# Side-chain swaps in a minibinder against Group-specific protein

The target is Group-specific protein.

Target sequence: MSYGYGHPPKKCFEHHNETLSTGVLRRHSATLFLTVEAMNVDPDDTRRVTVEMFDWSSGSPVLLPLIDPSTQTLPPNRYVTFRSAALPPALFAYEVRIIRPKDRDVVTNVFGLSAIVFNPQEGNNVLQHDLAKLDFK

Starting minibinder: SRRLRSREEALELLREAVASGSDEDIEAFLRSLEASPDIMEESLRRAQEEVQAGGEGAHEAYLLLLAISLLLFNSPASAIRFIKRYGQ

In silico complex, binder last:
Amino acid sequence: MSYGYGHPPKKCFEHHNETLSTGVLRRHSATLFLTVEAMNVDPDDTRRVTVEMFDWSSGSPVLLPLIDPSTQTLPPNRYVTFRSAALPPALFAYEVRIIRPKDRDVVTNVFGLSAIVFNPQEGNNVLQHDLAKLDFK
Amino acid sequence: SRRLRSREEALELLREAVASGSDEDIEAFLRSLEASPDIMEESLRRAQEEVQAGGEGAHEAYLLLLAISLLLFNSPASAIRFIKRYGQ
Repeated sequence: MSYGYGHPPKKCFEHHNETLSTGVLRRHSATLFLTVEAMNVDPDDTRRVTVEMFDWSSGSPVLLPLIDPSTQTLPPNRYVTFRSAALPPALFAYEVRIIRPKDRDVVTNVFGLSAIVFNPQEGNNVLQHDLAKLDFK
Repeated sequence: SRRLRSREEALELLREAVASGSDEDIEAFLRSLEASPDIMEESLRRAQEEVQAGGEGAHEAYLLLLAISLLLFNSPASAIRFIKRYGQ
């Protein structure tokens, strides 16, 4: 077997996950939905991304399970959208976490949207390069 | 599933479905709402203001908005589950 000479790059090892965070965002009064647009520009391979929301309105994080499915596969050279159900009226401080591969082929942007035309709301949009990396423990 | 005539009818049917706690009744409500895109559009437009204003009708406005968003973005099974969870 010739695997010793021409092993392809080990993409499965290169897809170690990281957790990115918006930090705590103050909810714009018009923000009724939260979305994450996740794209994969790899021409051949899929990726997997998980998006979770947390309610910080009490001062501590409580999982807010409004995104279903919270995990999606990103086909090659495509994007997918994660969309929340309507945000509860008492929510005024929230965080979005994105668990995704450490991979330049995956780009994730977060938008807080209004209801009718789903317009992005000032202060509730976090582009990929503004996401903070979380290192737990 | 019949087309709803008004947003008021949608709210009344939602109220009854939540009170019953029956998956069948919630599903019937969701099918009627899905058959009524004009009511969904009106409700999205009005619910943003009514939920943000607070007051006595805000919870029902939120539940209607929740139902619409789950029909648009998720699945009927998710909608039944979330309406039961948040319908209290």

All structures and binding outcomes here are computed predictions, not measurements.

## Round 1: F73R

What's the likely effect of F73R? A loss in predicted binding, so the starting design remains the current lead. On the binder's fourth helix, F73 rests against the target's F33, R83 and F118. With arginine there, the binder cannot be placed reliably, perhaps because a positive charge suits neither the aromatic rings nor R83.

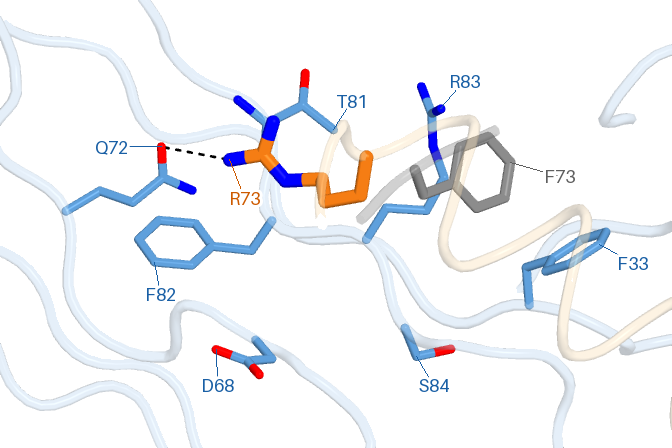
F73R near target F33, D68 and R83, with the old side chain in gray, the new one in orange and target residues in blue. These views use one predicted model apiece and draw its polar contacts as dashes; the text follows the consensus of the predictions, so the two can differ.

## Round 2: L66S

True or false: L66S weakens predicted binding. False; it improves, and this variant becomes the current lead. In helix 4, the binder's L66 only grazes target A85 and A86. Serine settles against A85 and hydrogen-bonds to the A86 backbone, contacts that binder S69 gives up. A small polar side chain may let the helix sit closer.

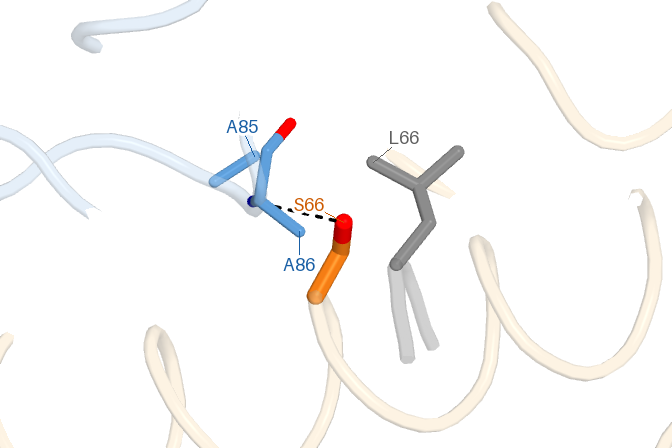
L66S beside target A85 and A86.

## Round 3: R85F

Will the target be bound less tightly after R85F? Yes, far less tightly, according to the prediction. The binder's R85, in helix 5, lies against target P65. Aromatic rings often pair well with proline, yet phenylalanine yields no trustworthy complex. Arginine's flexibility or charge may matter here.

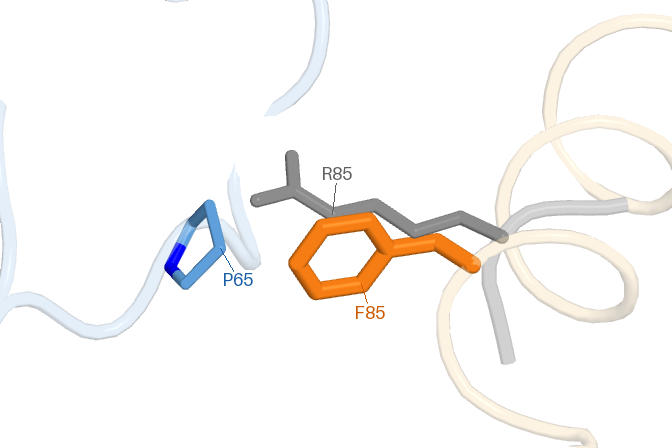
R85F beside target P65.

## Round 4: R81Y

Is R81Y likely to strengthen binding? No, it is predicted to weaken it sharply. R81, on the binder's fifth helix, forms a salt bridge with target D68. Neutral tyrosine cannot replace that charge pairing, which may be why the binder's position becomes uncertain.

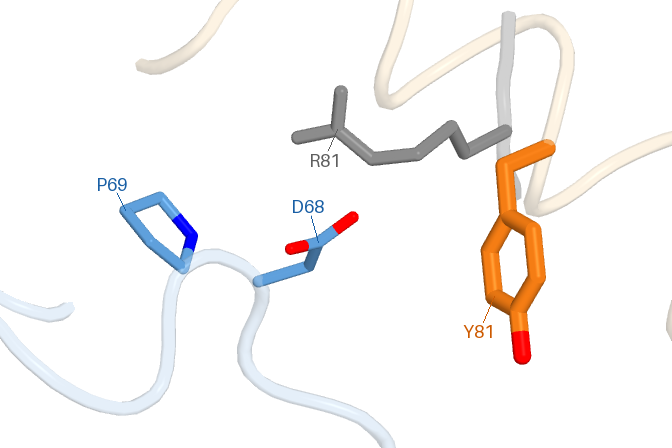
R81Y near target D68 and P69.

## Round 5: Y62W

Does Y62W reduce the binder's affinity? No, computed affinity rises, and the swap is kept. In helix 4, the binder's Y62 hydrogen-bonds to the backbone of target A86 and touches A86 and P88. Tryptophan does the same and also reaches P89. Its broader ring plausibly covers the adjacent prolines better while still offering a hydrogen-bond donor.

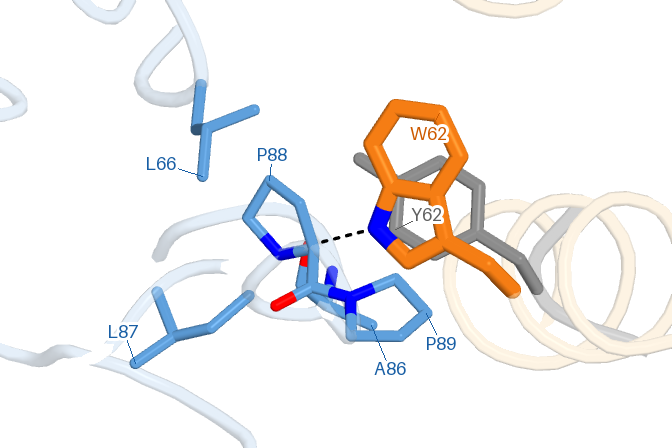
Y62W with target A86, L87, P88 and P89.

## Round 6: F82H

What should we expect from F82H? No real change in predicted binding, so the current lead keeps F82. Either ring sits against target A85 from the binder's fifth helix, suggesting that a similarly sized ring will do. Binder R85 gains a hydrogen bond to the target's P65 backbone, without evident benefit.

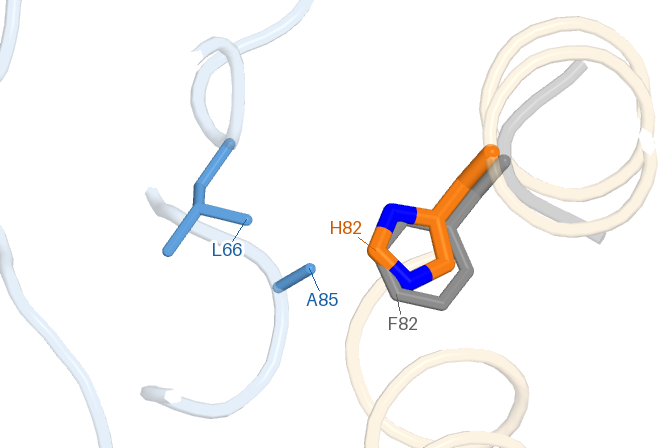
F82H near target L66 and A85.

## Round 7: R85E

True or false: with R85E, the binder falls short of the current lead. True, it is predicted to bind less well. The binder's arginine leans on target P65, whereas glutamate finds no lasting partner. It may be too short, or its negative charge may be unwelcome on a helix that faces target D68.

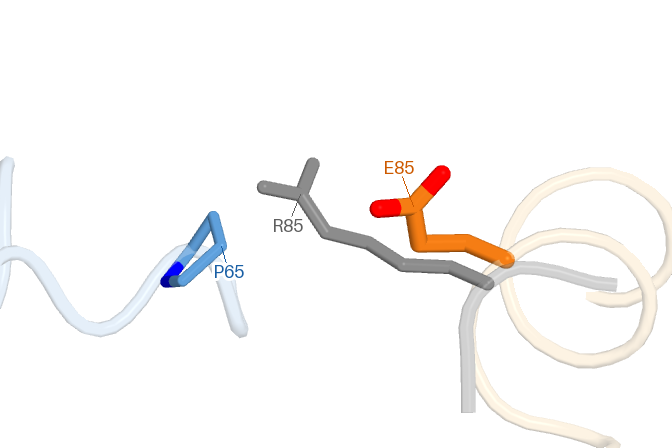
R85E beside target P65.

## Round 8: S66L

Will S66L loosen the binder's hold? Yes, the modelled hold is much looser. Leucine, back at binder position 66, still touches target A85 but loses the hydrogen bond to the A86 backbone. Binder S69 picks that bond up again, apparently a poor substitute.

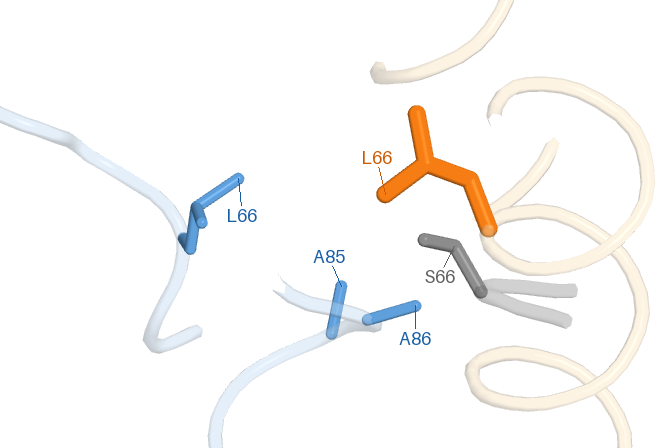
S66L near target L66, A85 and A86.

## Round 9: S78K

Is S78K likely to improve binding? No, predicted binding drops steeply. The binder's S78, in helix 5, hydrogen-bonds to the backbone of target D68. Lysine might seem a natural partner for an aspartate, but no convincing bound arrangement emerges. Its long side chain probably fits poorly so near the target's backbone.

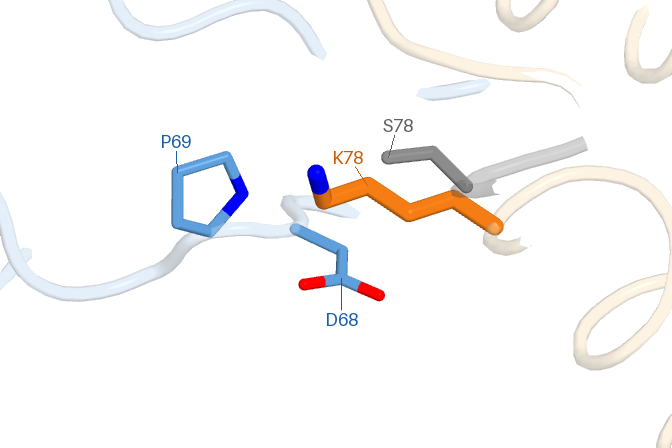
S78K beside target D68 and P69.

## Round 10: L44A

Does L44A lower affinity? No, predicted affinity increases, and the swap joins the current lead. On helix 3, the binder's L44 contacts target F33 and A115, while alanine merely brushes I116.

The gains appear further along the helix: binder Q48 and Q52 now meet target L32, and Q48 hydrogen-bonds to the target's I116 backbone. Some contacts go, including binder F73 against target F118. Trimming the leucine may let the helix settle into a better position overall.

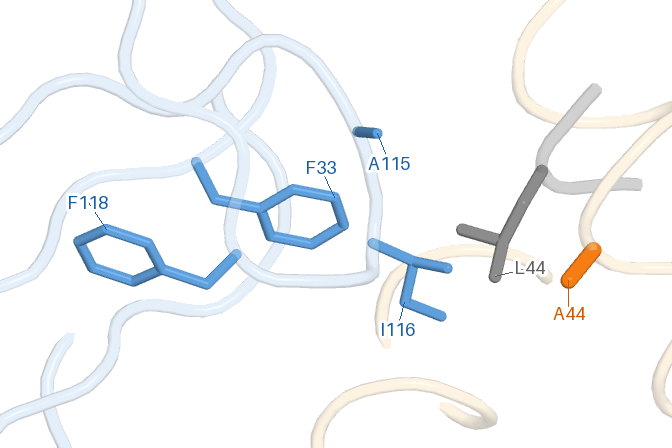
L44A among target F33, A115, I116 and F118.

## Round 11: W62Y

What is W62Y likely to do? Cause a large loss in predicted binding. By now the binder's W62 spans target A86 through P89 and hydrogen-bonds to the backbones of A86 and L87. Tyrosine loses the L87 bond and the P89 contact, and binder A58 also parts from P89. As in round 5, the larger ring seems the better match.

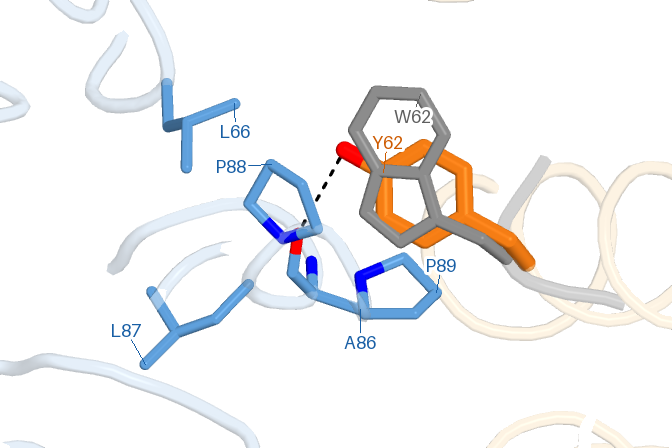
W62Y with target A86, L87, P88 and P89.

## Round 12: E12A

True or false: E12A makes for a weaker binder. False; it is expected to bind about as well, and the current lead stands. Position 12 is on the binder's first helix, where neither glutamate nor alanine keeps in touch with the target.

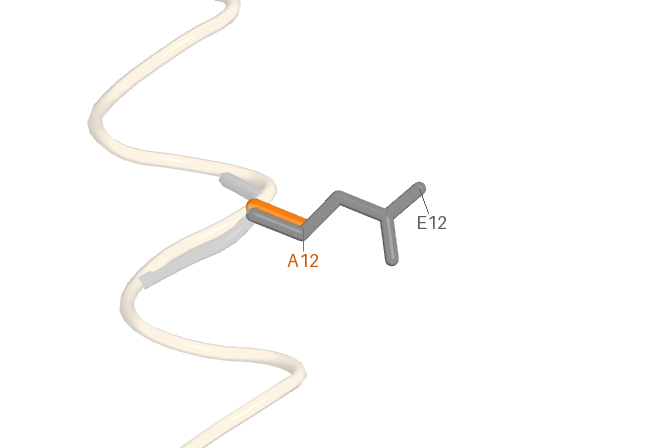
E12A, with no target residue close enough to draw.

## Round 13: Q48W

Will the target be held less tightly after Q48W? Yes, in the prediction. Tryptophan on the binder's third helix still meets target L32 but lacks glutamine's hydrogen bond to the I116 backbone. Its bulk may also disturb the wider fit, since binder Q52 leaves target L32, binder A58 leaves target P89, and binder W62 loses its bond to target L87.

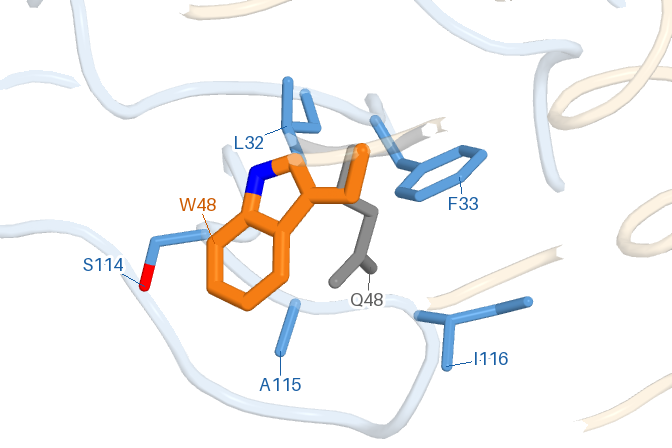
Q48W near target L32, F33 and I116.

## Round 14: S66N

Is S66N likely to tighten binding? No, computed binding is far weaker. The binder's S66 tucks against target A85 and bonds to the A86 backbone. Asparagine can form hydrogen bonds too, yet leaves the complex poorly defined. Together with the leucine results, this suggests that the position needs a small side chain.

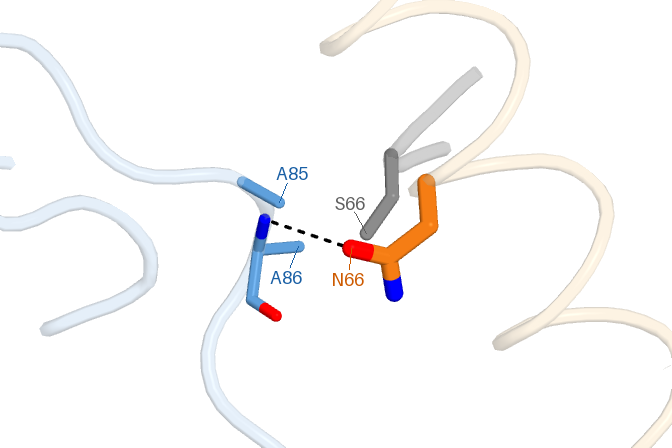
S66N beside target A85 and A86.

## Round 15: S78H

Does S78H cost the binder affinity? Yes, modelled affinity decreases. Histidine preserves serine's packing and backbone hydrogen bond at target D68, and adds contact with target I67. However, binder N74 loses its own bond to the D68 backbone, and binder S66 no longer rests on target A85. The larger residue may gain locally at the expense of helix 4.

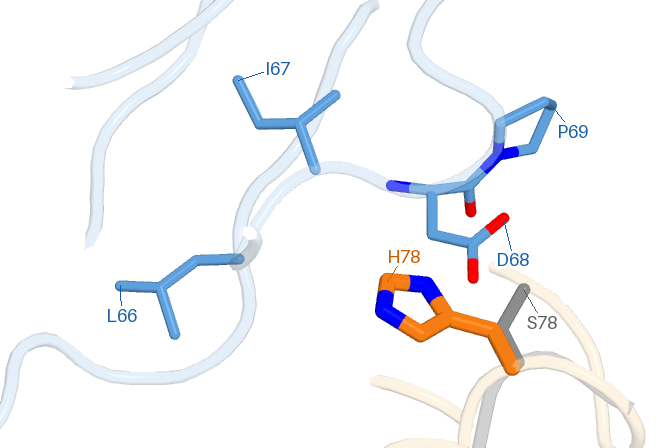
S78H with target L66, I67, D68 and P69.

## Round 16: F82W

What's the likely result of F82W? A large fall in predicted binding. The binder's F82 lies against target A85, but with tryptophan no dependable binding position is found. Since histidine is tolerated, the fused ring is probably too big for this spot.

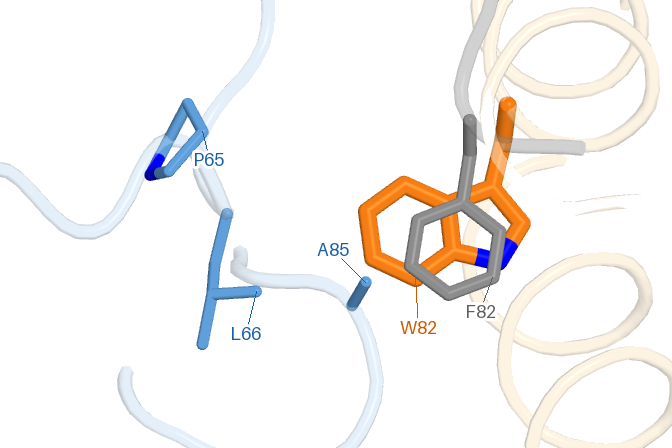
F82W near target P65, L66 and A85.

## Round 17: F73E

True or false: with F73E, the design no longer matches the current lead. True, it is predicted to bind much less well. The binder's F73 now rests on target R83 and I116. Glutamate could in principle pair with that arginine, but the binder has no clear placement. With both charged replacements faring badly, the ring's packing surface seems to be what counts.

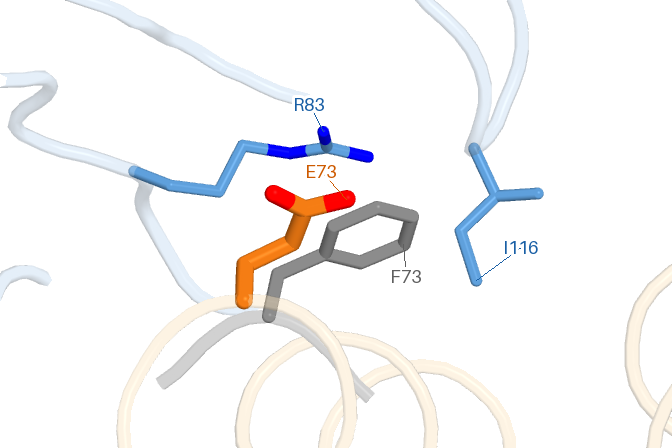
F73E beside target R83 and I116.

## Round 18: F73Y

Will binding be looser after F73Y? No, it is predicted to be about equally tight, so the binder keeps F73. Tyrosine retains the contacts with target R83 and I116, consistent with a preference for an aromatic ring. Elsewhere, binder Q52 gains a hydrogen bond to the target's A30 backbone, while binder W62 loses its bond to target L87.

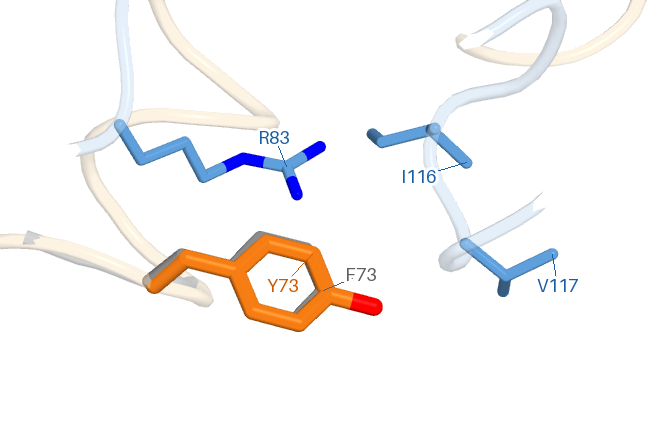
F73Y near target R83, I116 and V117.

## The final design: L44A/Y62W/L66S

The best variant in the series carries L44A/Y62W/L66S. It is predicted to bind far better than the starting design, with a confidently modelled interface.

Final sequence: SRRLRSREEALELLREAVASGSDEDIEAFLRSLEASPDIMEESARRAQEEVQAGGEGAHEAWLLLSAISLLLFNSPASAIRFIKRYGQ

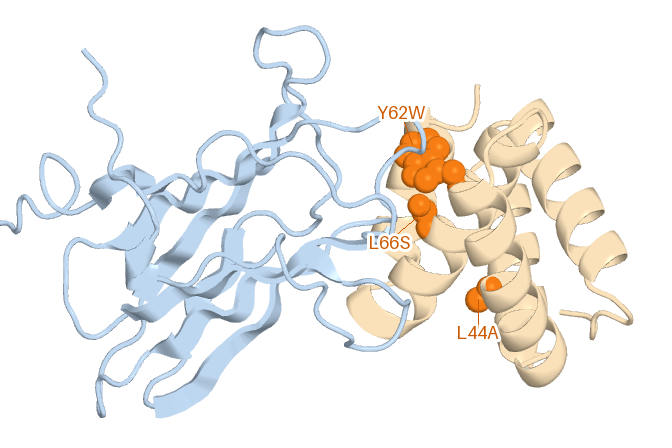
The final complex, with the target in pale blue, the binder in pale orange and the L44A/Y62W/L66S side chains as orange spheres.

## What this target wants from a binder

The predictions favor a binder whose fourth helix follows the target's A85–P89 loop and hydrogen-bonds to its backbone. That means tryptophan over tyrosine at binder position 62, and a small serine over leucine or asparagine at 66. Position 73 does best with phenylalanine or tyrosine against target R83 and I116, and poorly with arginine or glutamate.

On helix 5, they favor serine at 78 and arginine at 81, both engaging target D68, plus arginine at 85 against target P65. Position 82 accepts a modest ring, phenylalanine or histidine. Replacements to avoid are lysine or histidine at 78, tyrosine at 81, tryptophan at 82, and phenylalanine or glutamate at 85.

On helix 3, they favor alanine over leucine at 44, and glutamine over tryptophan at 48, where it bonds to the target's I116 backbone. Among the swaps tried, extra bulk improves predicted binding only at position 62.